# Shaping a nanobody against a RelE/ParE toxin

An arginine on a surface loop is the landmark of this site, with a tyrosine-bearing strand and a stretch of helix nearby. The target is a type II toxin-antitoxin system RelE/ParE family toxin from Cyanophyceae, and the binder is a nanobody of 114 residues. Every structure and every effect on binding described here is computed, not measured in a laboratory.

Target sequence: MIKSFRCKDTEKLYNRVFVKKFSGLERSALKRLRILDSADTLEALANLPSNRLERLKGDRMGQYSIRINDQFRICFLWDDSPYDVEIVDYH

Starting nanobody: QVQLVESGGGLVQAGGSLRLSCAASGSISNLIEMGWYRQAPGKQRELVAAILLEGEPNYADSVKGRFTLSRDNAKNTVYLQMNSLKPEDTAVYYCNVKKNRSYWGQGTQVTVSS

Co-folded model of the target and the binder:
């Protein structure tokens, strides 16, 4: 279960509120957010290849990400559940 | 049911080196991540270095270039080579292994004197 969001735009999208910068992304982002929300373990995320689970570097050291598509990822911290969740544009 | 045995901590002068090891045993098939965290008094526990799956090691900016994380998959052991130690590296270092949940070692004290 997702415990918190890092930004209001990601929280709005999760609650099905329109966010201009995520226009067109809603269905795929919500699908991936539901996968994250239902994960009981990091192993469950790792065992689904489409997640492309990664550790992040640089300014986001300490975070993980899972893939929405070639451009967007969901970034989060993990302490027995995901928290500080944020959709991020990665090109 | 994962047991972690940490070793290699201690007291060292600034500029010195230490090598930490952490051996995992028990139900250790399919470990997702192995690494090290540290916690200084009055501070939050922070990630130092970790290897996720078979990827490259990730390092905190504060230790990059000085610490080297390596993994021996045959022994299910992770090593942290700590060079050019600074007083700021003083902390309890915890081995962490992730599988179905996080498993933590008891911690080993690293003290770097000036």
């Amino acid at each position: 279960m997702i415990k918190s969001f890092r930004c209001k735009d990601t929280e709005k999208l999760y609650n099905r509120v329109f966010v201009k910068k995520f226009s067109g992304l809603e269905r795929s982002a919500l699908k991936r957010l539901r996968i994250l929300d239902s994960a009981d373990t990091l192993e469950a995320l790792a065992n689904l290849p489409s997640n492309r689970l990664e550790r992040l570097k640089g300014d986001r050291m300490g975070q993980y990400s899972i893939r929405i598509n070639d451009q967007f990822r969901i970034c989060f911290l993990w302490d027995d559940s995901p928290y500080d969740v944020e959709i991020v544009d990665y090109h | 049911q994962v047991q972690l045995v940490e070793s290699g901590g201690g007291l060292v002068q600034a500029g010195g080196s230490l090598r930490l090891s952490c051996a995992a045993s028990g139900s250790i098939s399919n470990l997702i991540e192995m690494g090290w965290y540290r916690q200084a008094p009055g501070k939050q526990r922070e990630l130092v270095a970790a290897i996720l799956l078979e990827g490259e090691p990730n390092y905190a900016d504060s230790v990059k270039g000085r610490f080297t994380l390596s993994r021996d998959n045959a022994k299910n052991t992770v090593y942290l080579q700590m060079n050019s130690l600074k007083p700021e590296d003083t902390a309890v270092y915890y081995c962490n292994v992730k599988k179905n949940r996080s498993y933590w070692g008891q911690g080993t004290q690293v003290t770097v004197s000036s």

Residues are numbered sequentially along each chain, not by an antibody scheme. Substitutions are always in the binder. Each design is made from, and compared with, the template, meaning the best design so far.

In the starting model, the binder's Glu33 forms a salt bridge with the target's Arg55, and the binder's Tyr37 hydrogen-bonds to that same arginine.

## CDR2 and the edges of the site

Q: Leu52 in CDR2 rests against the target's Leu53, Glu54, Arg55 and Tyr64. Might glycine in place of Leu52 make a weaker binder?

A: Yes, it is predicted to be weaker, and the model no longer places the binder with confidence. Glycine probably leaves a gap where the leucine fitted against the target, and may also loosen CDR2. The template stays.

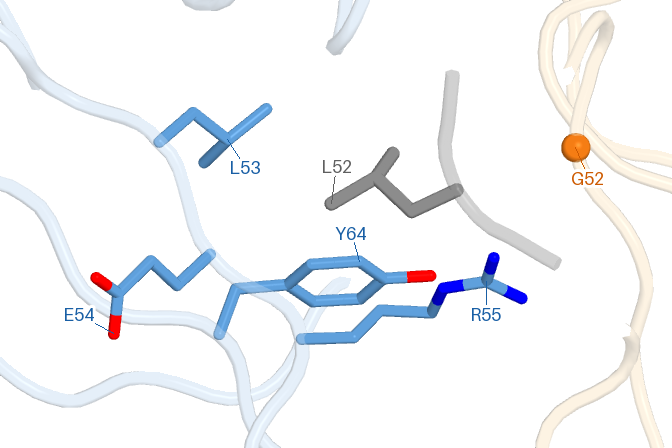
Glycine in place of Leu52, with the old side chain gray, the new residue orange and the target's Leu53, Glu54, Arg55 and Tyr64 blue. Dashes in these pictures mark polar contacts in a single prediction; the text follows the consensus of the predictions, so the two can differ.

Q: Gly55 in CDR2 makes no lasting contact. Would arginine in place of Gly55 bind less well than the template?

A: No, it is predicted to bind better, and it becomes the template. The arginine hydrogen-bonds to the backbone of the target's Leu53, and the binder's Lys98 now touches the target's Tyr64. A long hydrogen-bond donor seems to suit this spot, and its positive charge may complement the target's nearby Glu54.

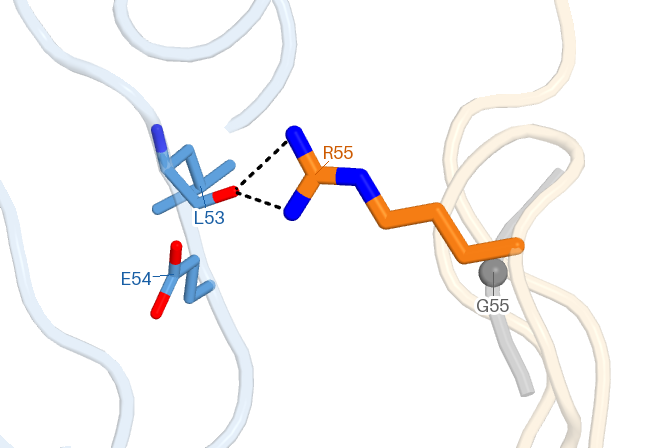
Arginine in place of Gly55, beside the target's Leu53 and Glu54.

Q: The binder's new Arg55 holds that backbone bond, its Asn30 grazes the target's Glu43, and its Asn100 grazes the target's Thr41 and Glu43. True or false: serine in place of Asn30, aspartate in place of Arg55 and aspartate in place of Asn100 together change binding very little.

A: False; predicted binding deteriorates sharply, and no reliable pose emerges. Both aspartates bring negative charge toward target glutamates, and one removes the backbone bond. These are plausible causes, but no single substitution can be blamed.

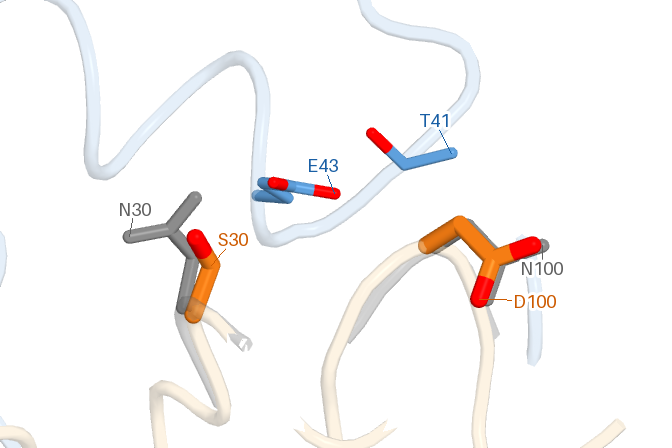
Aspartate in place of Asn100 and serine in place of Asn30, with the target's Thr41 and Glu43.

Q: Suppose the binder has tyrosine in place of Arg55, its link to the backbone of the target's Leu53. What happens to binding?

A: It is expected to weaken. Tyrosine only brushes that leucine, although the binder's own Leu53 gains contact with the target's Ala46. A rigid, neutral ring apparently cannot stand in for the arginine.

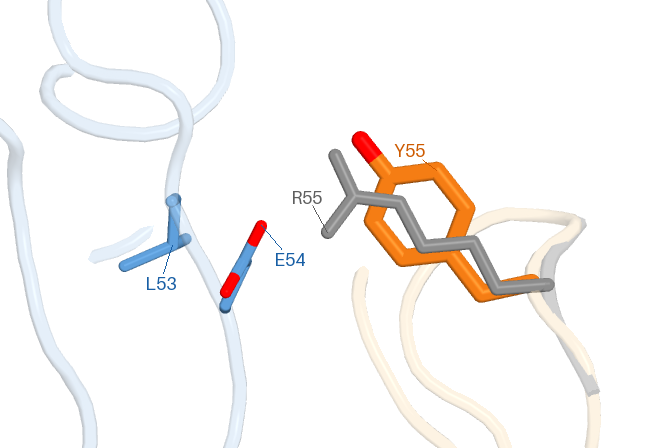
Tyrosine in place of Arg55, near the target's Leu53 and Glu54.

Q: Asn100 in CDR3 lightly touches the target's Thr41 and Glu43. Might serine in place of Asn100 weaken the binder?

A: Not weaker, just about equivalent in the prediction, so the template is unchanged. Serine makes the same faint contacts, which suggests that either small, neutral, polar residue serves here. The binder's Lys98 loses touch with the target's Tyr64 at no evident cost.

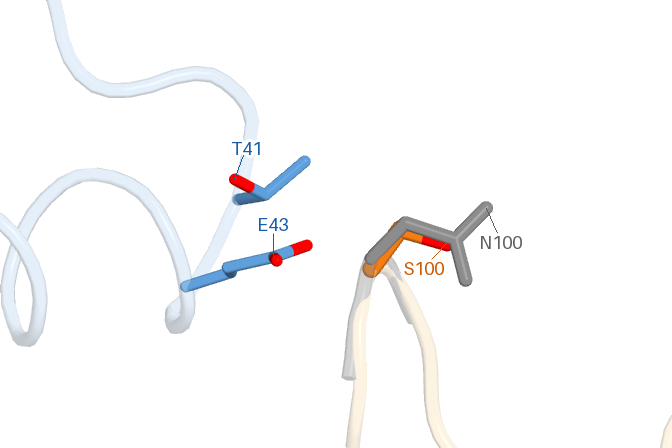
Serine in place of Asn100, beside the target's Thr41 and Glu43.

## CDR1 and CDR2

Q: Met34 in CDR1 has no steady contact with the target. Would valine in place of Met34 bind less well than the template?

A: No, it is predicted to bind far better, and it becomes the template. Valine does not touch the target either, and the binder's Lys98 comes away from the target's Tyr64, so contacts do not explain the gain. This position usually faces a nanobody's core, where valine might settle the neighbouring interface residues.

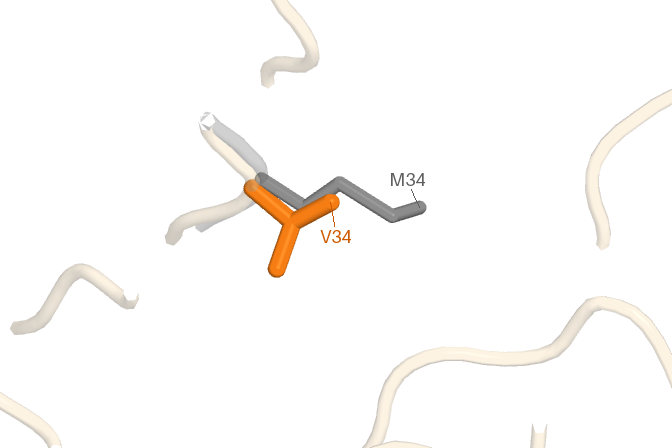
Valine in place of Met34, with no target residue close enough to draw.

Q: The binder's Leu53 lies against the target's Ala46. True or false: proline in place of Leu53 changes binding very little.

A: False; predicted binding falls steeply, and the binder's placement becomes uncertain. Proline lacks leucine's reach and restricts the backbone, so it may cost both the contact and the shape of CDR2.

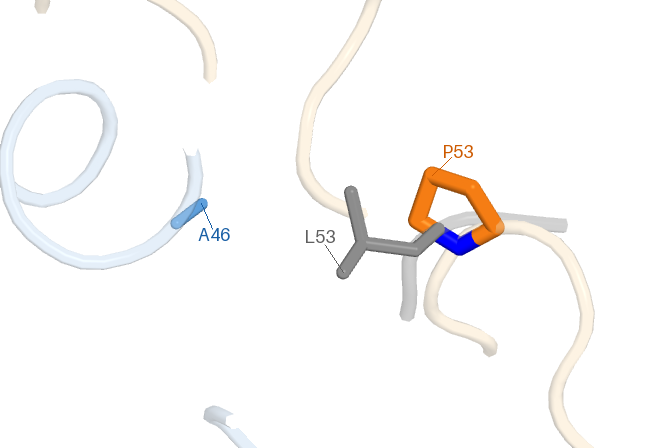
Proline in place of Leu53, opposite the target's Ala46.

Q: The binder's Asn30 now has no steady contact, while its Arg55 still bonds to the backbone of the target's Leu53. Suppose we introduce arginine in place of Asn30 and aspartate in place of Arg55. What follows?

A: Binding is expected to weaken greatly, and the model finds no convincing pose. Aspartate at binder position 55 is common to this design and the earlier triple substitution. That makes it the likelier cause, though it has not been tested alone.

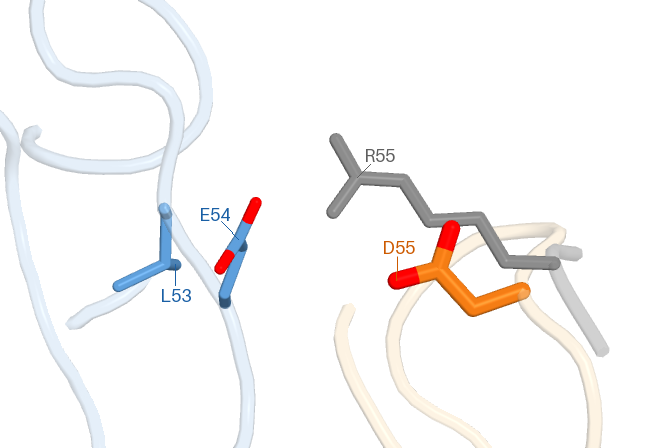
Aspartate in place of Arg55, near the target's Leu53 and Glu54.

Q: The binder's Leu52 sits against the target's Leu53, Glu54 and Arg55, and its Asn58 against the target's Arg55 and Met61. Might alanine in place of Leu52, with valine in place of Asn58, make a weaker binder?

A: Yes, a much weaker one by prediction, with no dependable pose. The earlier glycine result points toward lost bulk at position 52, but this pair cannot show what the valine does.

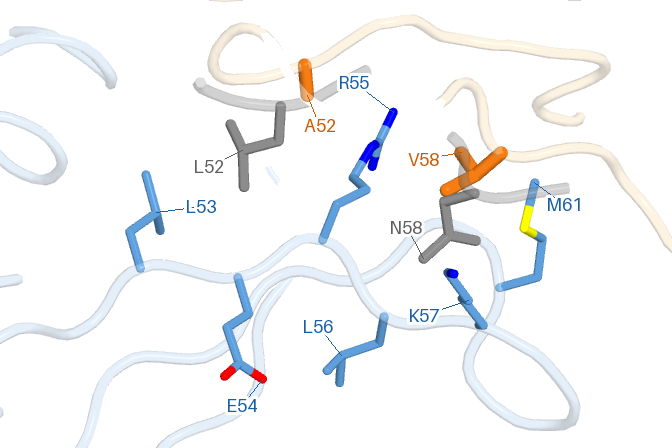
Valine in place of Asn58 and alanine in place of Leu52, along the target's Leu53 to Lys57 and Met61.

## Around the target's arginine loop

Q: The binder's Glu33 forms the salt bridge with the target's Arg55, and both hydrogen-bonds to and leans on the target's Tyr64. Would arginine in place of Glu33 bind less well than the template?

A: Yes, far less well in the prediction, and the binder has no settled position. Reversing the charge removes the salt bridge and probably sets one arginine against another.

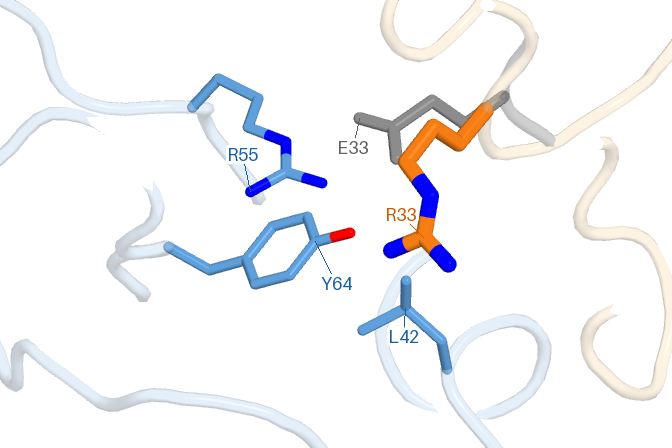
Arginine in place of Glu33, laid onto the earlier design's pose, with the target's Leu42, Arg55 and Tyr64.

Q: The binder's Arg55 donates a hydrogen bond to the backbone of the target's Leu53. True or false: leucine in place of Arg55 changes binding very little.

A: False; modelled binding deteriorates. The leucine makes only glancing contact with the target's Leu53, and the binder's Leu52 gains contact with the target's Tyr64. As with tyrosine, hydrophobic bulk seems a poor exchange for a charged donor.

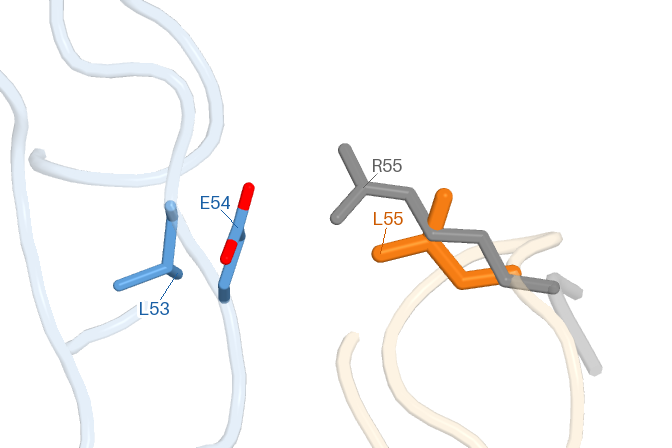
Leucine in place of Arg55, near the target's Leu53 and Glu54.

Q: Suppose that same backbone bond is probed with glutamate in place of Arg55. What happens to binding?

A: It is predicted to weaken greatly. Glutamate scarcely reaches the target's Leu53 and cannot donate the bond. The loss is larger than with neutral leucine, which fits repulsion from the target's Glu54.

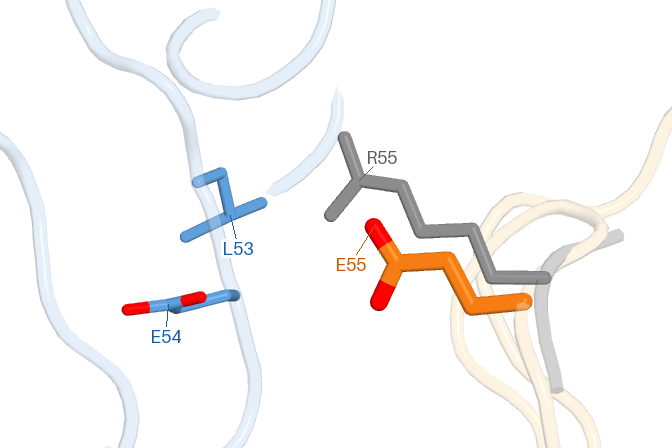
Glutamate in place of Arg55, near the target's Leu53 and Glu54.

Q: The binder's Lys98 touches the target's Leu42 and lies near the like charge of the target's Arg55. The binder's Arg55 has its backbone bond, and its Asn100 skims the target's Thr41 and Glu43. Might serine in place of Arg55, isoleucine in place of Lys98 and serine in place of Asn100 weaken binding?

A: Yes, the prediction is a weaker binder. Ile98 keeps the Leu42 contact without the charge conflict, and Ser100 keeps the faint contacts, but Ser55 has no steady hold. Losing the arginine may outweigh any relief at position 98, though the effects cannot be separated.

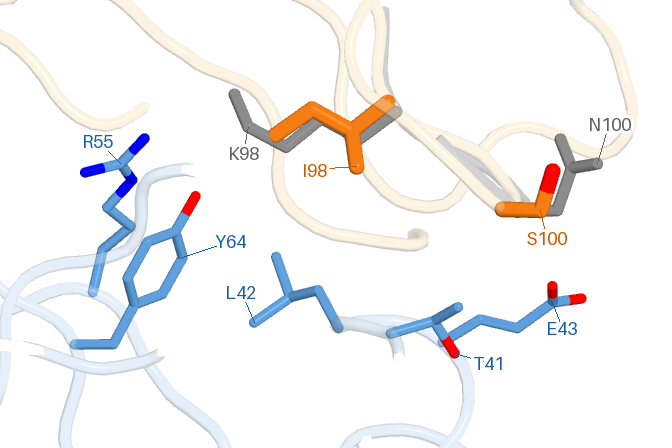
Isoleucine in place of Lys98 and serine in place of Asn100, with the target's Thr41, Leu42, Glu43, Arg55 and Tyr64.

Q: The binder's Leu52 covers the target's Leu53, Glu54 and Arg55, and its Asn58 meets the target's Arg55 and Met61. Would valine in place of Leu52, with aspartate in place of Asn58, bind less well than the template?

A: Yes, far less well by prediction, and the pose is uncertain. Every design that shortens Leu52 has lost its confident placement, so leucine's reach probably matters. A charge beside the target's hydrophobic Met61 could also contribute.

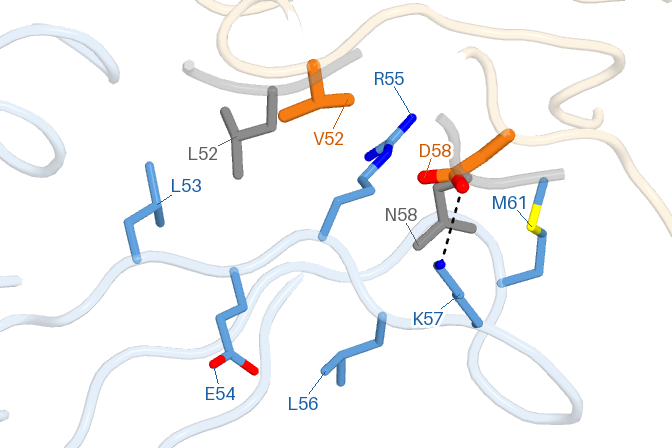
Aspartate in place of Asn58 and valine in place of Leu52, along the target's Leu53 to Lys57 and Met61.

Q: The binder's Glu33 engages the target's Arg55 and Tyr64, and its Leu53 touches the target's Ala46. True or false: lysine in place of Glu33, with isoleucine in place of Leu53, changes binding very little.

A: False; computed binding drops heavily, leaving no trustworthy pose. Lysine repeats the charge reversal seen with arginine, which could be explanation enough. The isoleucine's own effect remains unknown.

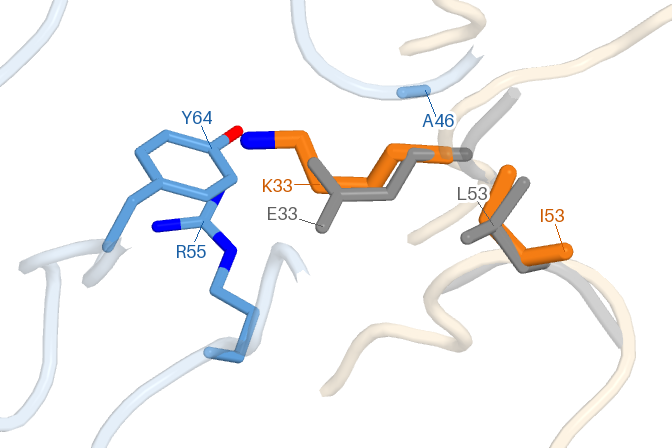
Lysine in place of Glu33 and isoleucine in place of Leu53, laid onto the earlier design's pose, with the target's Ala46, Arg55 and Tyr64.

## The target's helix and the neighbouring loops

Q: Ile32 in CDR1 nestles against the target's helix at Glu43 and Ala46. Suppose we put tryptophan in place of Ile32. What happens to binding?

A: It is expected to become much weaker. Tryptophan touches and hydrogen-bonds to the target's Glu43, and the backbone of the binder's Ser102 bonds to the target's Asp80. However, position 32 loses the target's Ala46, and the binder's Leu52 loses the target's Arg55. The large ring may shift the binder enough to outweigh the new bonds.

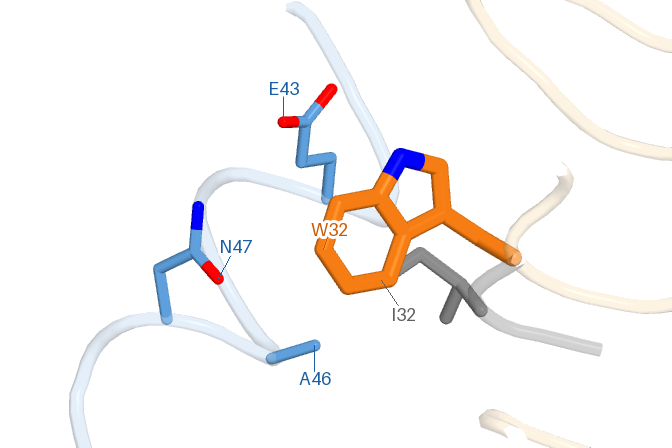
Tryptophan in place of Ile32, with the target's Glu43, Ala46 and Asn47.

Q: The binder's Asn58 touches the target's Arg55 and Met61, and its Lys98 touches the target's Leu42 near the positive charge of that arginine. Might valine in place of Asn58, with tyrosine in place of Lys98, make a weaker binder?

A: Not weaker; stronger, according to the prediction, and both substitutions enter the template. Val58 adds the target's Lys57 to the earlier contacts. Tyr98 rests on the target's Leu42 and hydrogen-bonds to its backbone, and the binder's Glu33 now also packs against the target's Arg55.

Closer hydrophobic packing and the end of the charge conflict may both help, so the credit is shared. Valine's presence here also suggests that alanine was the main trouble in their earlier pairing.

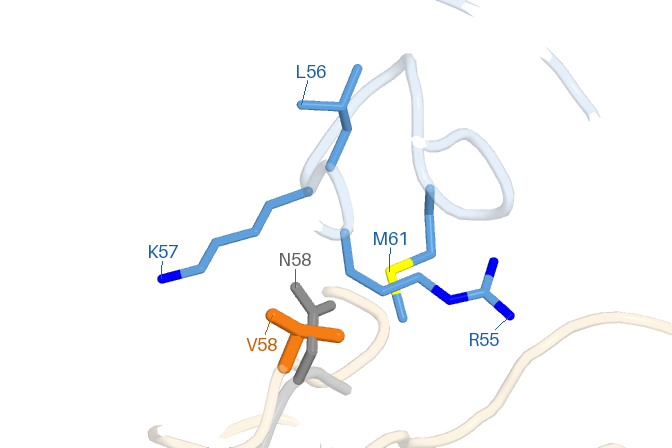
Valine in place of Asn58, with the target's Arg55, Leu56, Lys57 and Met61.

Q: The binder's Leu31 has no steady contact, its Lys99 grazes the target's Glu43, and its Asn100 grazes the target's Thr41. Would phenylalanine in place of Leu31, arginine in place of Lys99 and serine in place of Asn100 bind less well than the template?

A: No, this design is predicted to bind better, and all three are carried forward. Phe31 has no steady contact and Arg99 still only grazes, but the backbone of Ser100 hydrogen-bonds to the target's Glu43. The binder's Ile32 gains the target's Leu42, and its Tyr98 gains the target's Glu43.

The loops seem to sit more snugly on the helix. Serine alone made little difference in an earlier template, so the gain cannot be assigned to it.

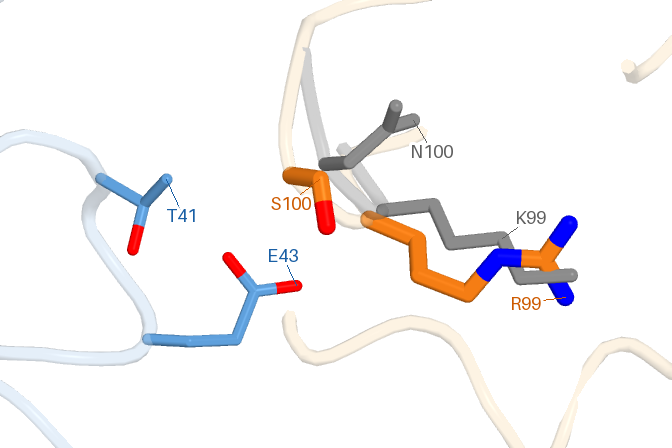
Serine in place of Asn100 and arginine in place of Lys99, with the target's Thr41 and Glu43.

Q: The binder's Tyr98 lies on the target's Leu42 and Glu43 and bonds to the backbone of that leucine. True or false: aspartate in place of Tyr98 changes binding very little.

A: False; predicted binding deteriorates badly, and tyrosine stays. Aspartate keeps only the Leu42 contact, and the binder's Leu52 loses the target's Tyr64. A short acid beside a leucine and a glutamate probably offers too little packing and an unfavorable charge.

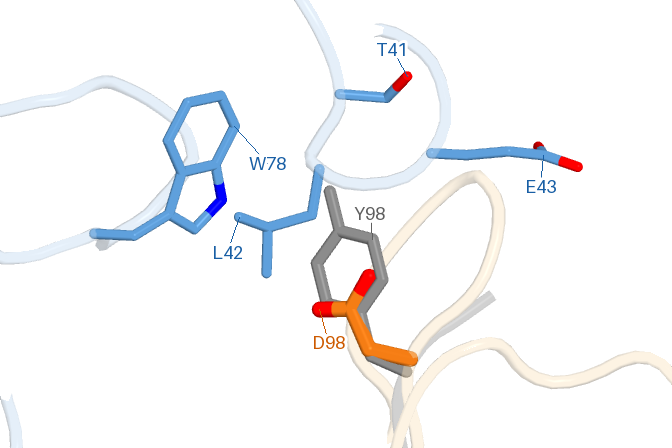
Aspartate in place of Tyr98, with the target's Thr41, Leu42, Glu43 and Trp78.

## What this target wants

The best design overall carries Phe31, Val34, Arg55, Val58, Tyr98, Arg99 and Ser100. It is predicted to bind far better than the starting nanobody, with a confidently modelled interface.

Final nanobody: QVQLVESGGGLVQAGGSLRLSCAASGSISNFIEVGWYRQAPGKQRELVAAILLEREPVYADSVKGRFTLSRDNAKNTVYLQMNSLKPEDTAVYYCNVYRSRSYWGQGTQVTVSS

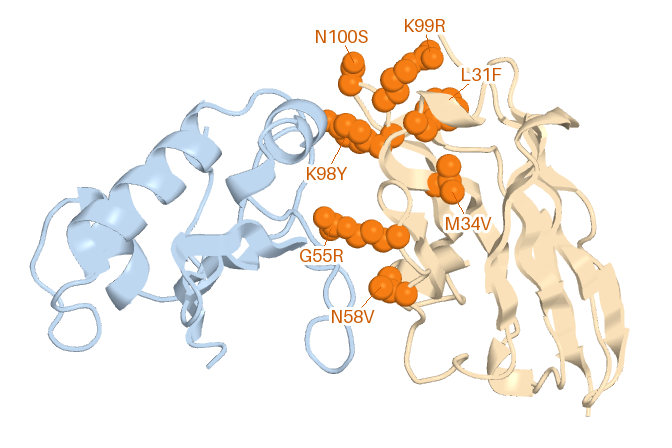
The whole final complex, with the target pale blue, the binder pale orange and the side chains that differ from the start as orange spheres.

Around the target's Arg55 and Tyr64, the predictions favor glutamate at binder position 33 and a full-length leucine at 52. The binder's Tyr37 also bonds to that arginine, and its Leu47 and Ala60 touch the target's Met61, although these framework residues were never varied. At binder position 55, arginine is preferred, probably for its charge and its bond to the backbone of the target's Leu53. Hydrophobic Val58, introduced together with Tyr98, fits against the target's Lys57 and Met61.

Along the target's helix, the predictions favor the binder's Ile32 and Tyr98 on Leu42 and Glu43, and its Leu53 on Ala46. A small, neutral residue serves at binder position 100. Valine at 34 brings a large predicted gain without touching the target, while the separate roles of Phe31 and Arg99 are unresolved.

In the binder, the predictions argue against positive charge at 33, acids at 55 or 98, shorter side chains at 52, proline at 53 and tryptophan at 32.